# Shaping a Nanobody Against a DUF934 Protein

A phenylalanine sits in a helix of the target, a DUF934 domain-containing protein from Paracoccaceae, with a short loop to one side and several arginines nearby. This largely helical surface is the site considered here for a nanobody binder.

Target sequence: MTQLITRDGFVAETWPATGHIFDFDAYWLGHDLPEEEPLGVRLDVAQDAADIVPWFERLSLVVIPFASSADGRGFSLARQLRQLGYKGRIRAEGHVLVDQFRAALRVGIDEVEISDDQAARNPEEQWLAVSLSQSYQQRLFAAE

Starting nanobody: EVQLVESGGGLVQAGGSLRLSCVASGITISDDIMAWYRQPPGNERDWVATIFLNNIDYADSVKGRFTVSRDNAKNTLYLQMNSLEPEDTATYYCWDIEDDIWGQGTLVTVSS

A model of the two together, with the target as the first chain:
Amino acid sequence: MTQLITRDGFVAETWPATGHIFDFDAYWLGHDLPEEEPLGVRLDVAQDAADIVPWFERLSLVVIPFASSADGRGFSLARQLRQLGYKGRIRAEGHVLVDQFRAALRVGIDEVEISDDQAARNPEEQWLAVSLSQSYQQRLFAAE
Amino acid sequence: EVQLVESGGGLVQAGGSLRLSCVASGITISDDIMAWYRQPPGNERDWVATIFLNNIDYADSVKGRFTVSRDNAKNTLYLQMNSLEPEDTATYYCWDIEDDIWGQGTLVTVSS
Repeated sequence: MTQLITRDGFVAETWPATGHIFDFDAYWLGHDLPEEEPLGVRLDVAQDAADIVPWFERLSLVVIPFASSADGRGFSLARQLRQLGYKGRIRAEGHVLVDQFRAALRVGIDEVEISDDQAARNPEEQWLAVSLSQSYQQRLFAAE
Repeated sequence: EVQLVESGGGLVQAGGSLRLSCVASGITISDDIMAWYRQPPGNERDWVATIFLNNIDYADSVKGRFTVSRDNAKNTLYLQMNSLEPEDTATYYCWDIEDDIWGQGTLVTVSS
């Protein structure tokens, strides 16, 4: 079992049980997009975000797997998707620490999927405490 | 004004070393996810390294040769580049991913 955490705390999964999340790979370059709705895609952190642009109007969910908490490429990918104009949901899946949650939200990730074991170790209030933006204070304190 | 300013680039022979600096002003970068990217002439920007808190991740092509560090007192991010090769020739950029701010870049040229 897993738990989704958003800016608003722990939330229920809304992706339909019958829905499909396609693994993106070279096959989809130059082929028609899948017909399924809602349409989701799972990316590798090394994926060129520009390759996903043809999917943007159809996509309801992008999943970015984090194989380890040291892998910063997932944050870069999320930011790049937003810069290219993706407006749908972005989910981080896997090894995201509580103290990384603010950065995840700021780069445009909407939700993090954590294991039940991690939810037990890091309850909702810890995620909510770090989700408060410190950008305003960072800008004020960094003013020269 | 919020700025990232890279410095330390230049011409170096293969096998040499350089240390790049990225000085931030207008923001504090100590808690931000930061990255180094490079753009070889005529090519796209390539990821070099990412740092967030105590976690640092490197592209395979630079592991063991490049080291990222941060000096919070100086609000500065560093890239120590050792054992430089001609394929490391590029303009190097620092990026504050959380605030989406790029530096202007510093050119590194590695001659054979």

Every structure and every gain or loss in binding is a computational prediction, unchecked by experiment. Residues are numbered sequentially along each chain, not by an antibody scheme. Each mutant is made from the current lead, the best design so far, and compared with it. Substitutions are always in the nanobody.

## Across the three CDR loops

Problem: The starting design has no reliable modelled position on the target, so its contacts are unknown. Is binding predicted to improve with threonine 28 to glutamate and isoleucine 33 to aspartate in CDR1, plus aspartate 99 to serine in CDR3?

Solution: No, a regression is predicted, and the start remains the lead. The mutant cannot be placed reliably either, so contacts offer no explanation.

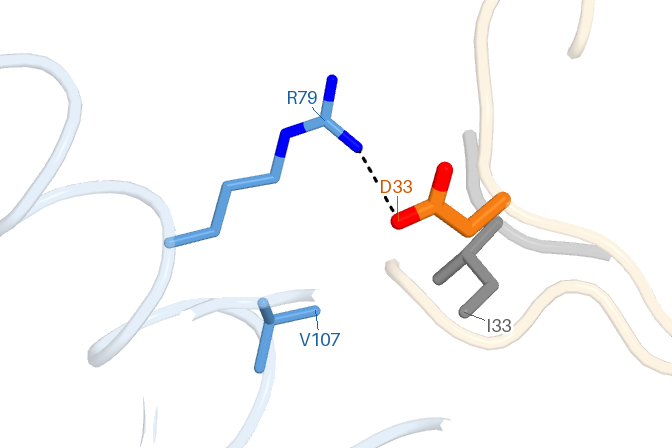
Isoleucine 33 to aspartate near target Arg79 and Val107, with the old side chain gray, the new one orange and target residues blue. The close-ups each come from a single predicted structure, whose polar contacts are dashed; only those that persist from model to model count as bonds in the text.

Problem: Is tryptophan 95 to valine, at a CDR3 position without established contacts, predicted to be affinity-enhancing, affinity-reducing or neutral?

Solution: Neutral, and it is not kept. With both designs' placements uncertain, this says little about the value of the large ring.

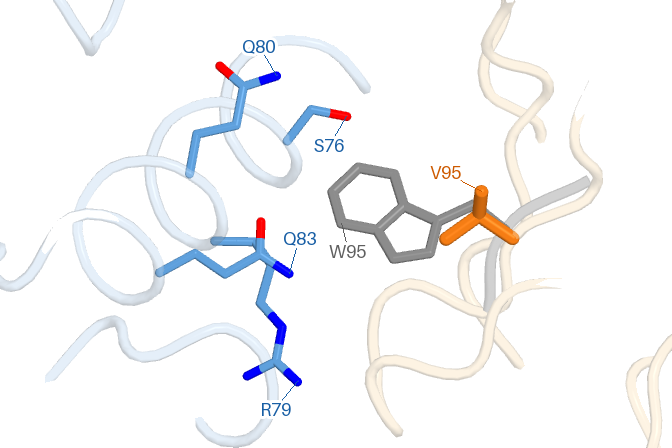
Tryptophan 95 to valine, with target Ser76, Arg79, Gln80 and Gln83.

Problem: What is the expected outcome of isoleucine 27 to phenylalanine in CDR1, with phenylalanine 52 to asparagine and aspartate 57 to serine in CDR2, none of which has known partners?

Solution: Probably diminished binding, so the lead is unchanged. The complex remains ill-defined, and no single substitution can be blamed.

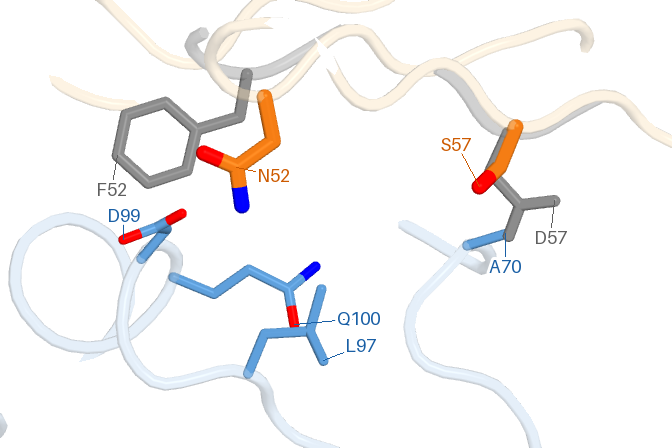
Phenylalanine 52 to asparagine and aspartate 57 to serine, with target Ala70, Leu97, Asp99 and Gln100.

Problem: Does aspartate 57 to leucine alone, again from the unplaced start, represent a predicted improvement?

Solution: Yes, and this mutant becomes the current lead. The nanobody now has a well-defined position, with Leu57 resting against target Ala70. A nonpolar side chain plausibly suits alanine's methyl group, and removing a negative charge near target Asp71 may also help.

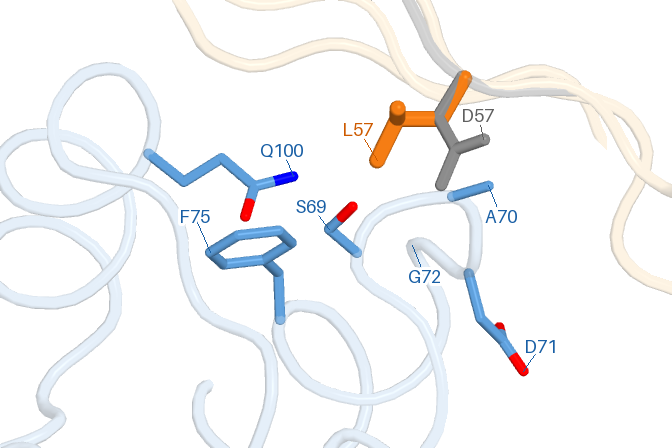
Aspartate 57 to leucine, with target Ser69, Ala70, Asp71 and Phe75.

## The arginine-rich face and its surroundings

Problem: The backbone of the lead's Asp31, in CDR1, hydrogen-bonds to target Arg106. How should aspartate 31 to tyrosine be classified for predicted affinity?

Solution: Strongly affinity-reducing, so it is dropped. The nanobody loses its defined placement. Tyrosine could in principle make the same backbone bond, so its bulky ring may be crowding the loop or the arginine.

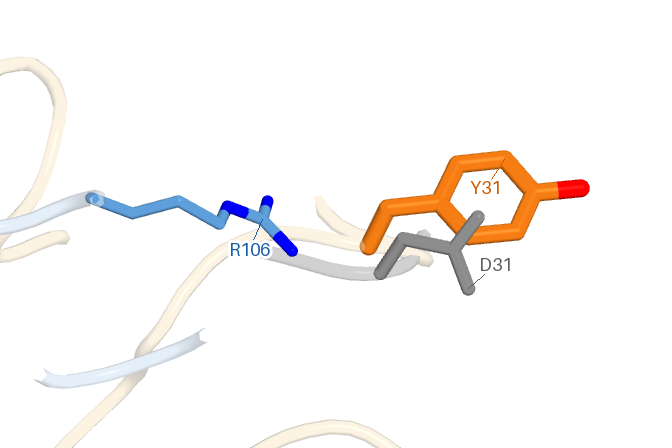
Aspartate 31 to tyrosine beside target Arg106.

Problem: The binder's Asp32 grazes target Arg106. In CDR3, Ile97 lies against target Arg79, Glu98 lies against Arg106 and forms a salt bridge with it, and both backbones hydrogen-bond to Arg79. What is expected from aspartate 32 to leucine, isoleucine 97 to threonine and glutamate 98 to asparagine?

Solution: Probably much weaker binding, and the lead stands. No dependable complex emerges. Removing acids beside an arginine and trimming a nonpolar contact could each hurt, but their effects are not separated.

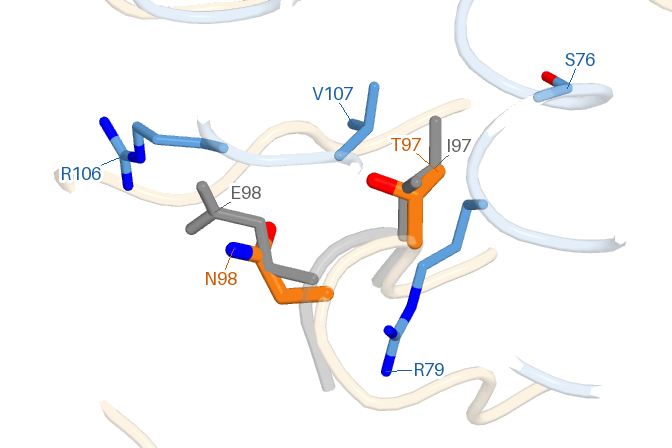
Isoleucine 97 to threonine and glutamate 98 to asparagine, with target Ser76, Arg79, Arg106 and Val107.

Problem: Besides Asp31's backbone bond to target Arg106, the lead has Phe52 against target Phe75, Gln100 and Ala103, and Leu57 against Ala70. Do aspartate 31 to glycine, phenylalanine 52 to methionine and leucine 57 to serine improve predicted binding?

Solution: No; it is neither better nor worse, and the lead is retained. The nanobody shifts. Gly31 has no stable partner, Met52 meets target Ala70, Gly72, Phe75 and Gln100, and Ser57 hydrogen-bonds to the backbone of Ala70.

Elsewhere, the binder's Ile33, Thr50 and Asn55 gain packing on target Phe75, Gly72 and Ala70, respectively. Its Trp47 leaves target Asp71 and Gly72, and its Glu98 stops packing against Arg106. The gains and losses seem to cancel.

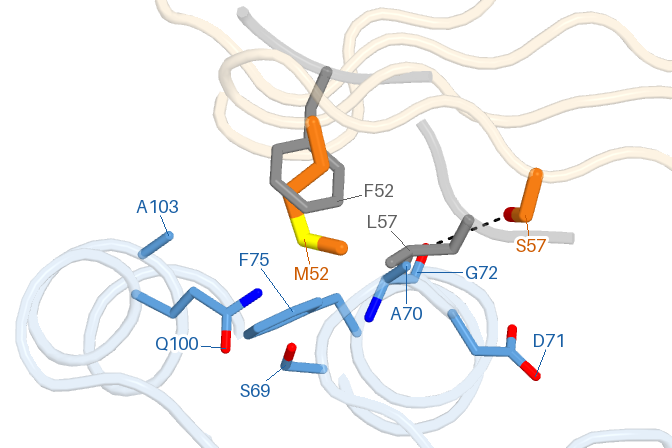
Phenylalanine 52 to methionine and leucine 57 to serine, with target Ala70, Gly72, Phe75 and Gln100.

Problem: The binder's Asp32 and Thr50 only brush target Arg106 and Gly72, respectively, while its Asp100 in CDR3 packs against and hydrogen-bonds to target Gln83. Which predicted affinity class fits aspartate 32 to glutamine, threonine 50 to serine and aspartate 100 to arginine?

Solution: Strongly affinity-reducing, and none is kept. The placement becomes uncertain. A positive charge near the target's arginines is a plausible cause, though the other substitutions may contribute.

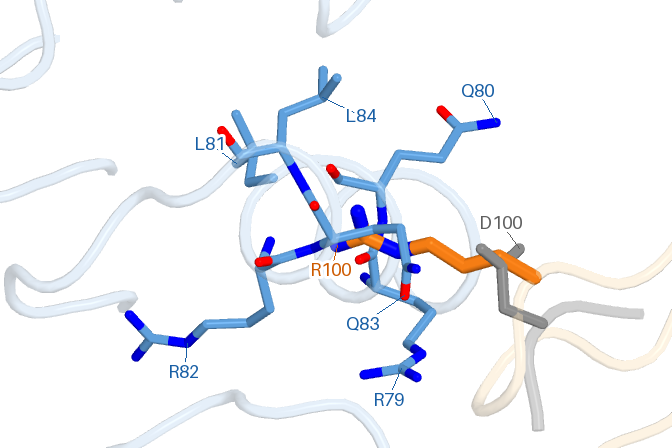
Aspartate 100 to arginine, with target Arg79, Gln80, Arg82 and Gln83.

Problem: The binder's Glu98 pairs with and packs against target Arg106, while its backbone bonds to Arg79. What is the expected outcome of glutamate 98 to tryptophan?

Solution: Probably a large loss of binding, so glutamate stays. The model no longer settles on a complex. Tryptophan can stack on arginine, but it cannot form a salt bridge, and its bulk may disturb the neighboring backbone bonds.

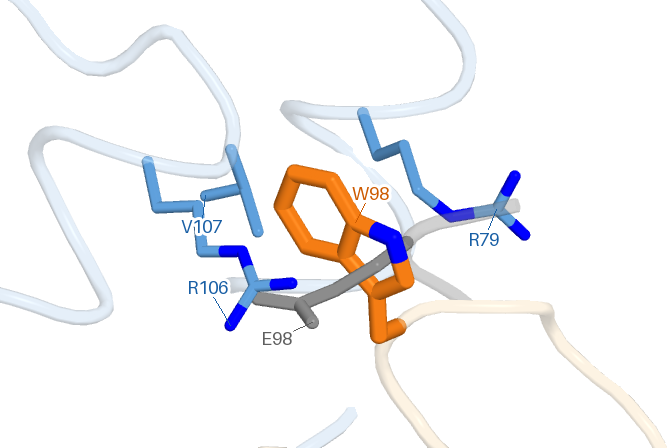
Glutamate 98 to tryptophan, with target Arg79, Arg106 and Val107.

Problem: The binder's Tyr58, in CDR2, has only glancing contact with target Ala70. Is tyrosine 58 to glutamate a predicted improvement?

Solution: No, a regression, and it is set aside. The placement is no longer reliable. So slight a contact does not explain the loss; the ring may support the nanobody's own structure.

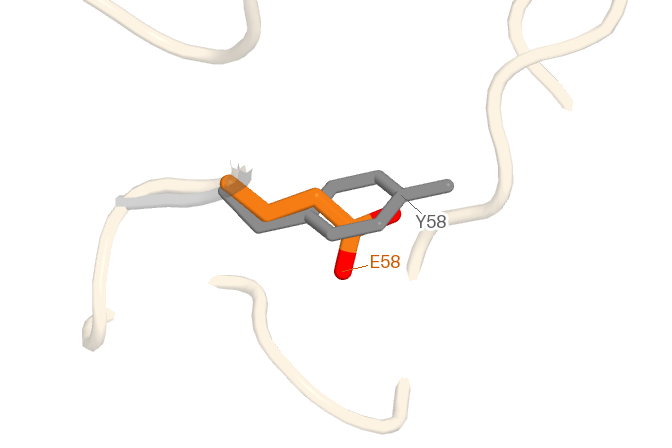
Tyrosine 58 to glutamate, with no target residue near enough to be drawn.

Problem: The binder's Ile97 meets target Arg79 through packing and a backbone hydrogen bond. Is isoleucine 97 to tryptophan predicted to enhance affinity, reduce it or leave it alone?

Solution: It is predicted to reduce it sharply and is not adopted. No clear binding position survives. The much larger ring probably fits poorly where the backbone must approach Arg79 closely.

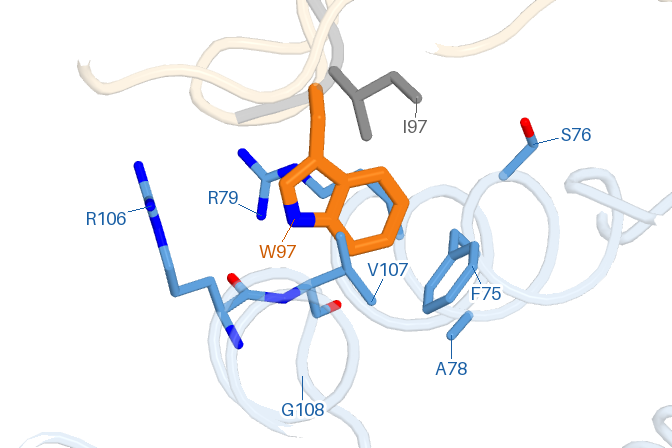
Isoleucine 97 to tryptophan, with target Phe75, Ser76, Arg79 and Val107.

Problem: The binder's Asp100 rests against target Gln83 and hydrogen-bonds to it. What is expected of aspartate 100 to leucine?

Solution: Probably greatly diminished binding, leaving the lead as it is. The mutant cannot be docked with confidence. Leucine is similar in size but cannot accept a side-chain hydrogen bond, which suggests that aspartate's polar, negative end matters here.

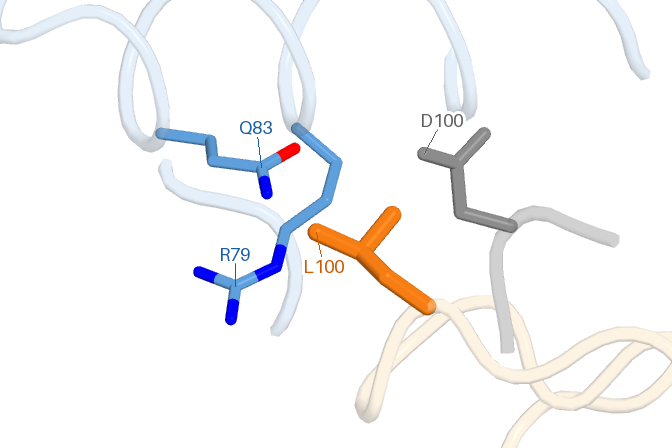
Aspartate 100 to leucine, with target Arg79 and Gln83.

Problem: Does aspartate 31 to glutamate, at the position whose backbone bonds to target Arg106, improve predicted binding?

Solution: No; it is about the same, and aspartate stays. The backbone bond persists, while the binder's Phe52 trades contact with target Phe75 for Arg102. Since glycine is also tolerated in a combined mutant, avoiding a bulky ring may matter more here than the exact side chain.

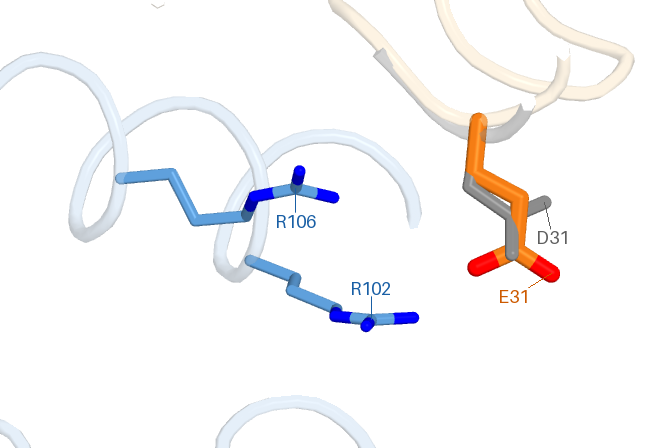
Aspartate 31 to glutamate, with target Arg102 and Arg106.

## CDR2 and the surface around target Phe75

Problem: The binder's Phe52 lies against target Phe75, Gln100 and Ala103. How does phenylalanine 52 to leucine classify for predicted affinity?

Solution: Strongly affinity-enhancing, and it joins Leu57 in the new lead. Leu52 keeps target Phe75 and Gln100 but gives up Ala103, while the neighboring Leu53 gains packing against target Arg102 and Arg106. The smaller side chain probably lets CDR2 settle closer, bringing Leu53 onto the nonpolar stems of those arginines.

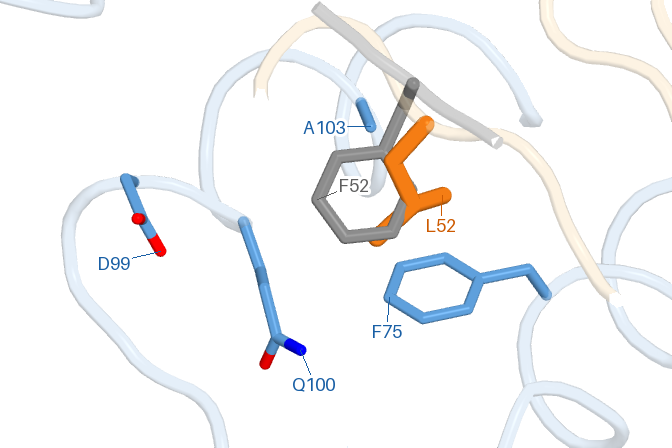
Phenylalanine 52 to leucine, with target Phe75, Asp99, Gln100 and Ala103.

Problem: The binder's Ser30 has no stable target contact, and its Asn54 and Asn55 just reach target Asp99 and Gln100, respectively. What is expected from serine 30 to alanine, asparagine 54 to serine and asparagine 55 to serine?

Solution: Probably improved binding, and all three pass into the lead. Ser54 still only skims target Asp99, while Ala30 and Ser55 have no lasting partners. The contacts do not explain the gain. Smaller residues may ease the loops into place, but none can be credited individually.

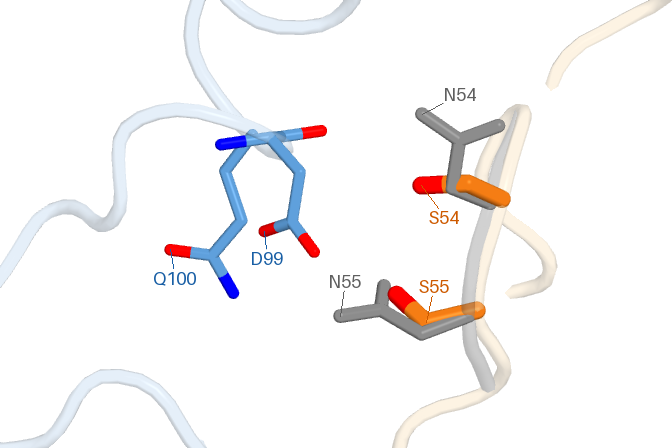
Asparagine 54 to serine and asparagine 55 to serine, with target Asp99 and Gln100.

Problem: The binder's Leu57 sits against target Ala70. Does leucine 57 to alanine bring a predicted improvement?

Solution: No, a large regression, so leucine stays. The defined placement disappears. Alanine is probably too short to pack as leucine does, and it lacks the hydroxyl with which serine reaches Ala70's backbone in the shifted mutant.

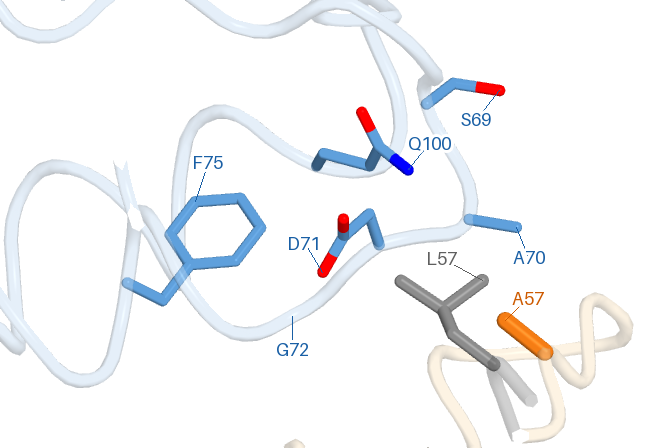
Leucine 57 to alanine, with target Ser69, Ala70, Asp71 and Gly72.

Problem: The binder's Leu52 touches target Phe75 and Gln100, Leu53 touches Arg102, Ala103 and Arg106, and Leu57 touches Ala70. What is the predicted affinity class of leucine 52 to valine, leucine 53 to glutamate and leucine 57 to isoleucine?

Solution: Strongly affinity-reducing, and the lead holds. No trustworthy complex forms. Glutamate might seem suited to arginines, but it sacrifices nonpolar surface, and valine and isoleucine branch nearer the backbone than leucine. Any of these could spoil the fit.

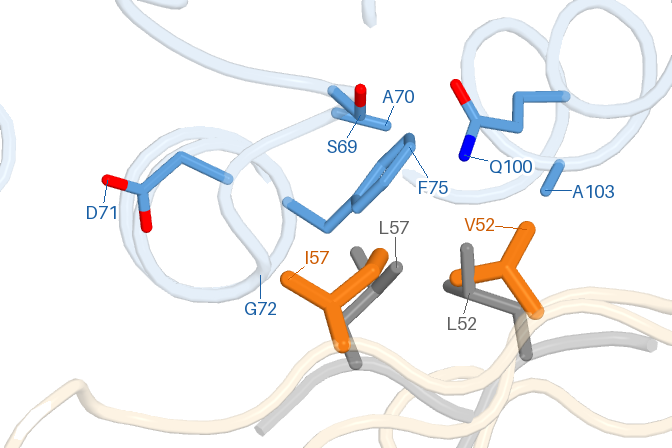
Leucine 52 to valine and leucine 57 to isoleucine, with target Ala70, Phe75, Gln100 and Ala103.

Problem: With Leu52 on target Phe75 and Gln100, Leu57 on Ala70, and Glu98 bonded to Arg79 and Arg106, what is expected from leucine 52 to isoleucine, leucine 57 to aspartate and glutamate 98 to tyrosine?

Solution: Probably far weaker binding, and none is carried forward. The nanobody's position is unresolved. The mutant restores the starting aspartate, removes the salt bridge and reshapes position 52, so the loss may have several causes.

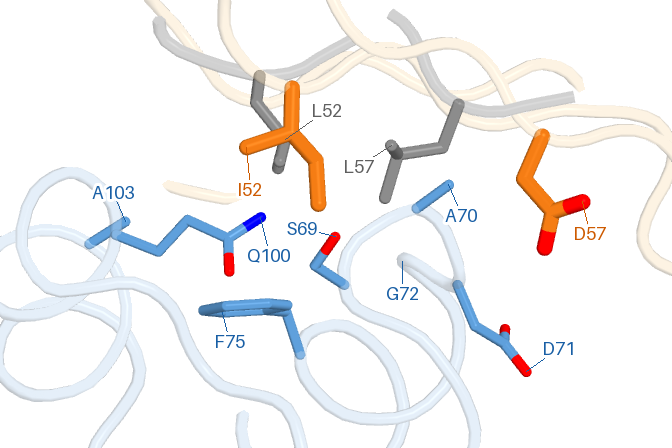
Leucine 52 to isoleucine and leucine 57 to aspartate, with target Ala70, Asp71, Phe75 and Gln100.

## The whole interface

The best design carries serine 30 to alanine, phenylalanine 52 to leucine, asparagine 54 to serine, asparagine 55 to serine and aspartate 57 to leucine. It is predicted to bind far better than the start, through a confidently modelled interface.

Final nanobody: EVQLVESGGGLVQAGGSLRLSCVASGITIADDIMAWYRQPPGNERDWVATILLSSILYADSVKGRFTVSRDNAKNTLYLQMNSLEPEDTATYYCWDIEDDIWGQGTLVTVSS

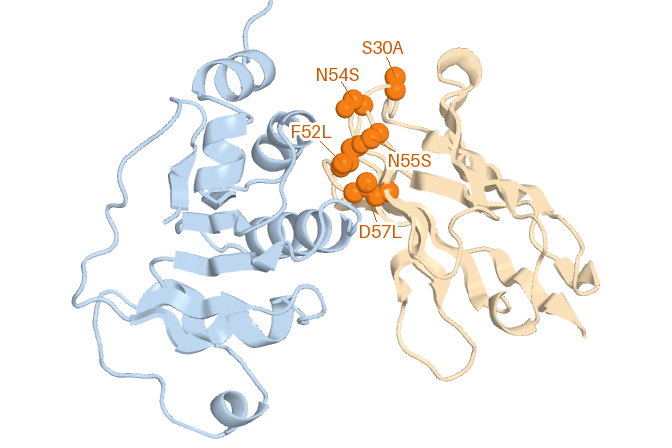
The final complex, with the target pale blue, the binder pale orange and side chains that differ from the start as orange spheres.

In CDR2, the predictions favor leucines: Leu57 on target Ala70, Leu52 on Phe75 and Gln100, and Leu53 across Arg102, Ala103 and Arg106. Substitutions made alone support positions 52 and 57, whereas position 53 changes only in combination. Serines at 54 and 55 and alanine at 30 are favored as a group.

In CDR3, they favor a compact nonpolar Ile97 against target Arg79, an acidic Glu98 paired with Arg106, and Asp100 hydrogen-bonded to Gln83. The backbones of 97 and 98 hold Arg79, and that of CDR1's Asp31 holds Arg106.

Further modelled contacts, not tested individually in the docked lead, come from the binder's Ile33 on target Ala103 and Val107, and Trp95 on Ser76 and Gln80. In the framework, Tyr37 hydrogen-bonds to target Ser76, and Trp47 covers Asp71, Gly72 and Arg73.

The predictions disfavor large rings at binder positions 31, 97 and 98, leucine at 100, alanine or aspartate at 57, and glutamate at 58. Overall, they favor medium-sized nonpolar side chains around target Ala70 and Phe75, with acids and unobstructed backbone facing Arg79, Gln83 and Arg106.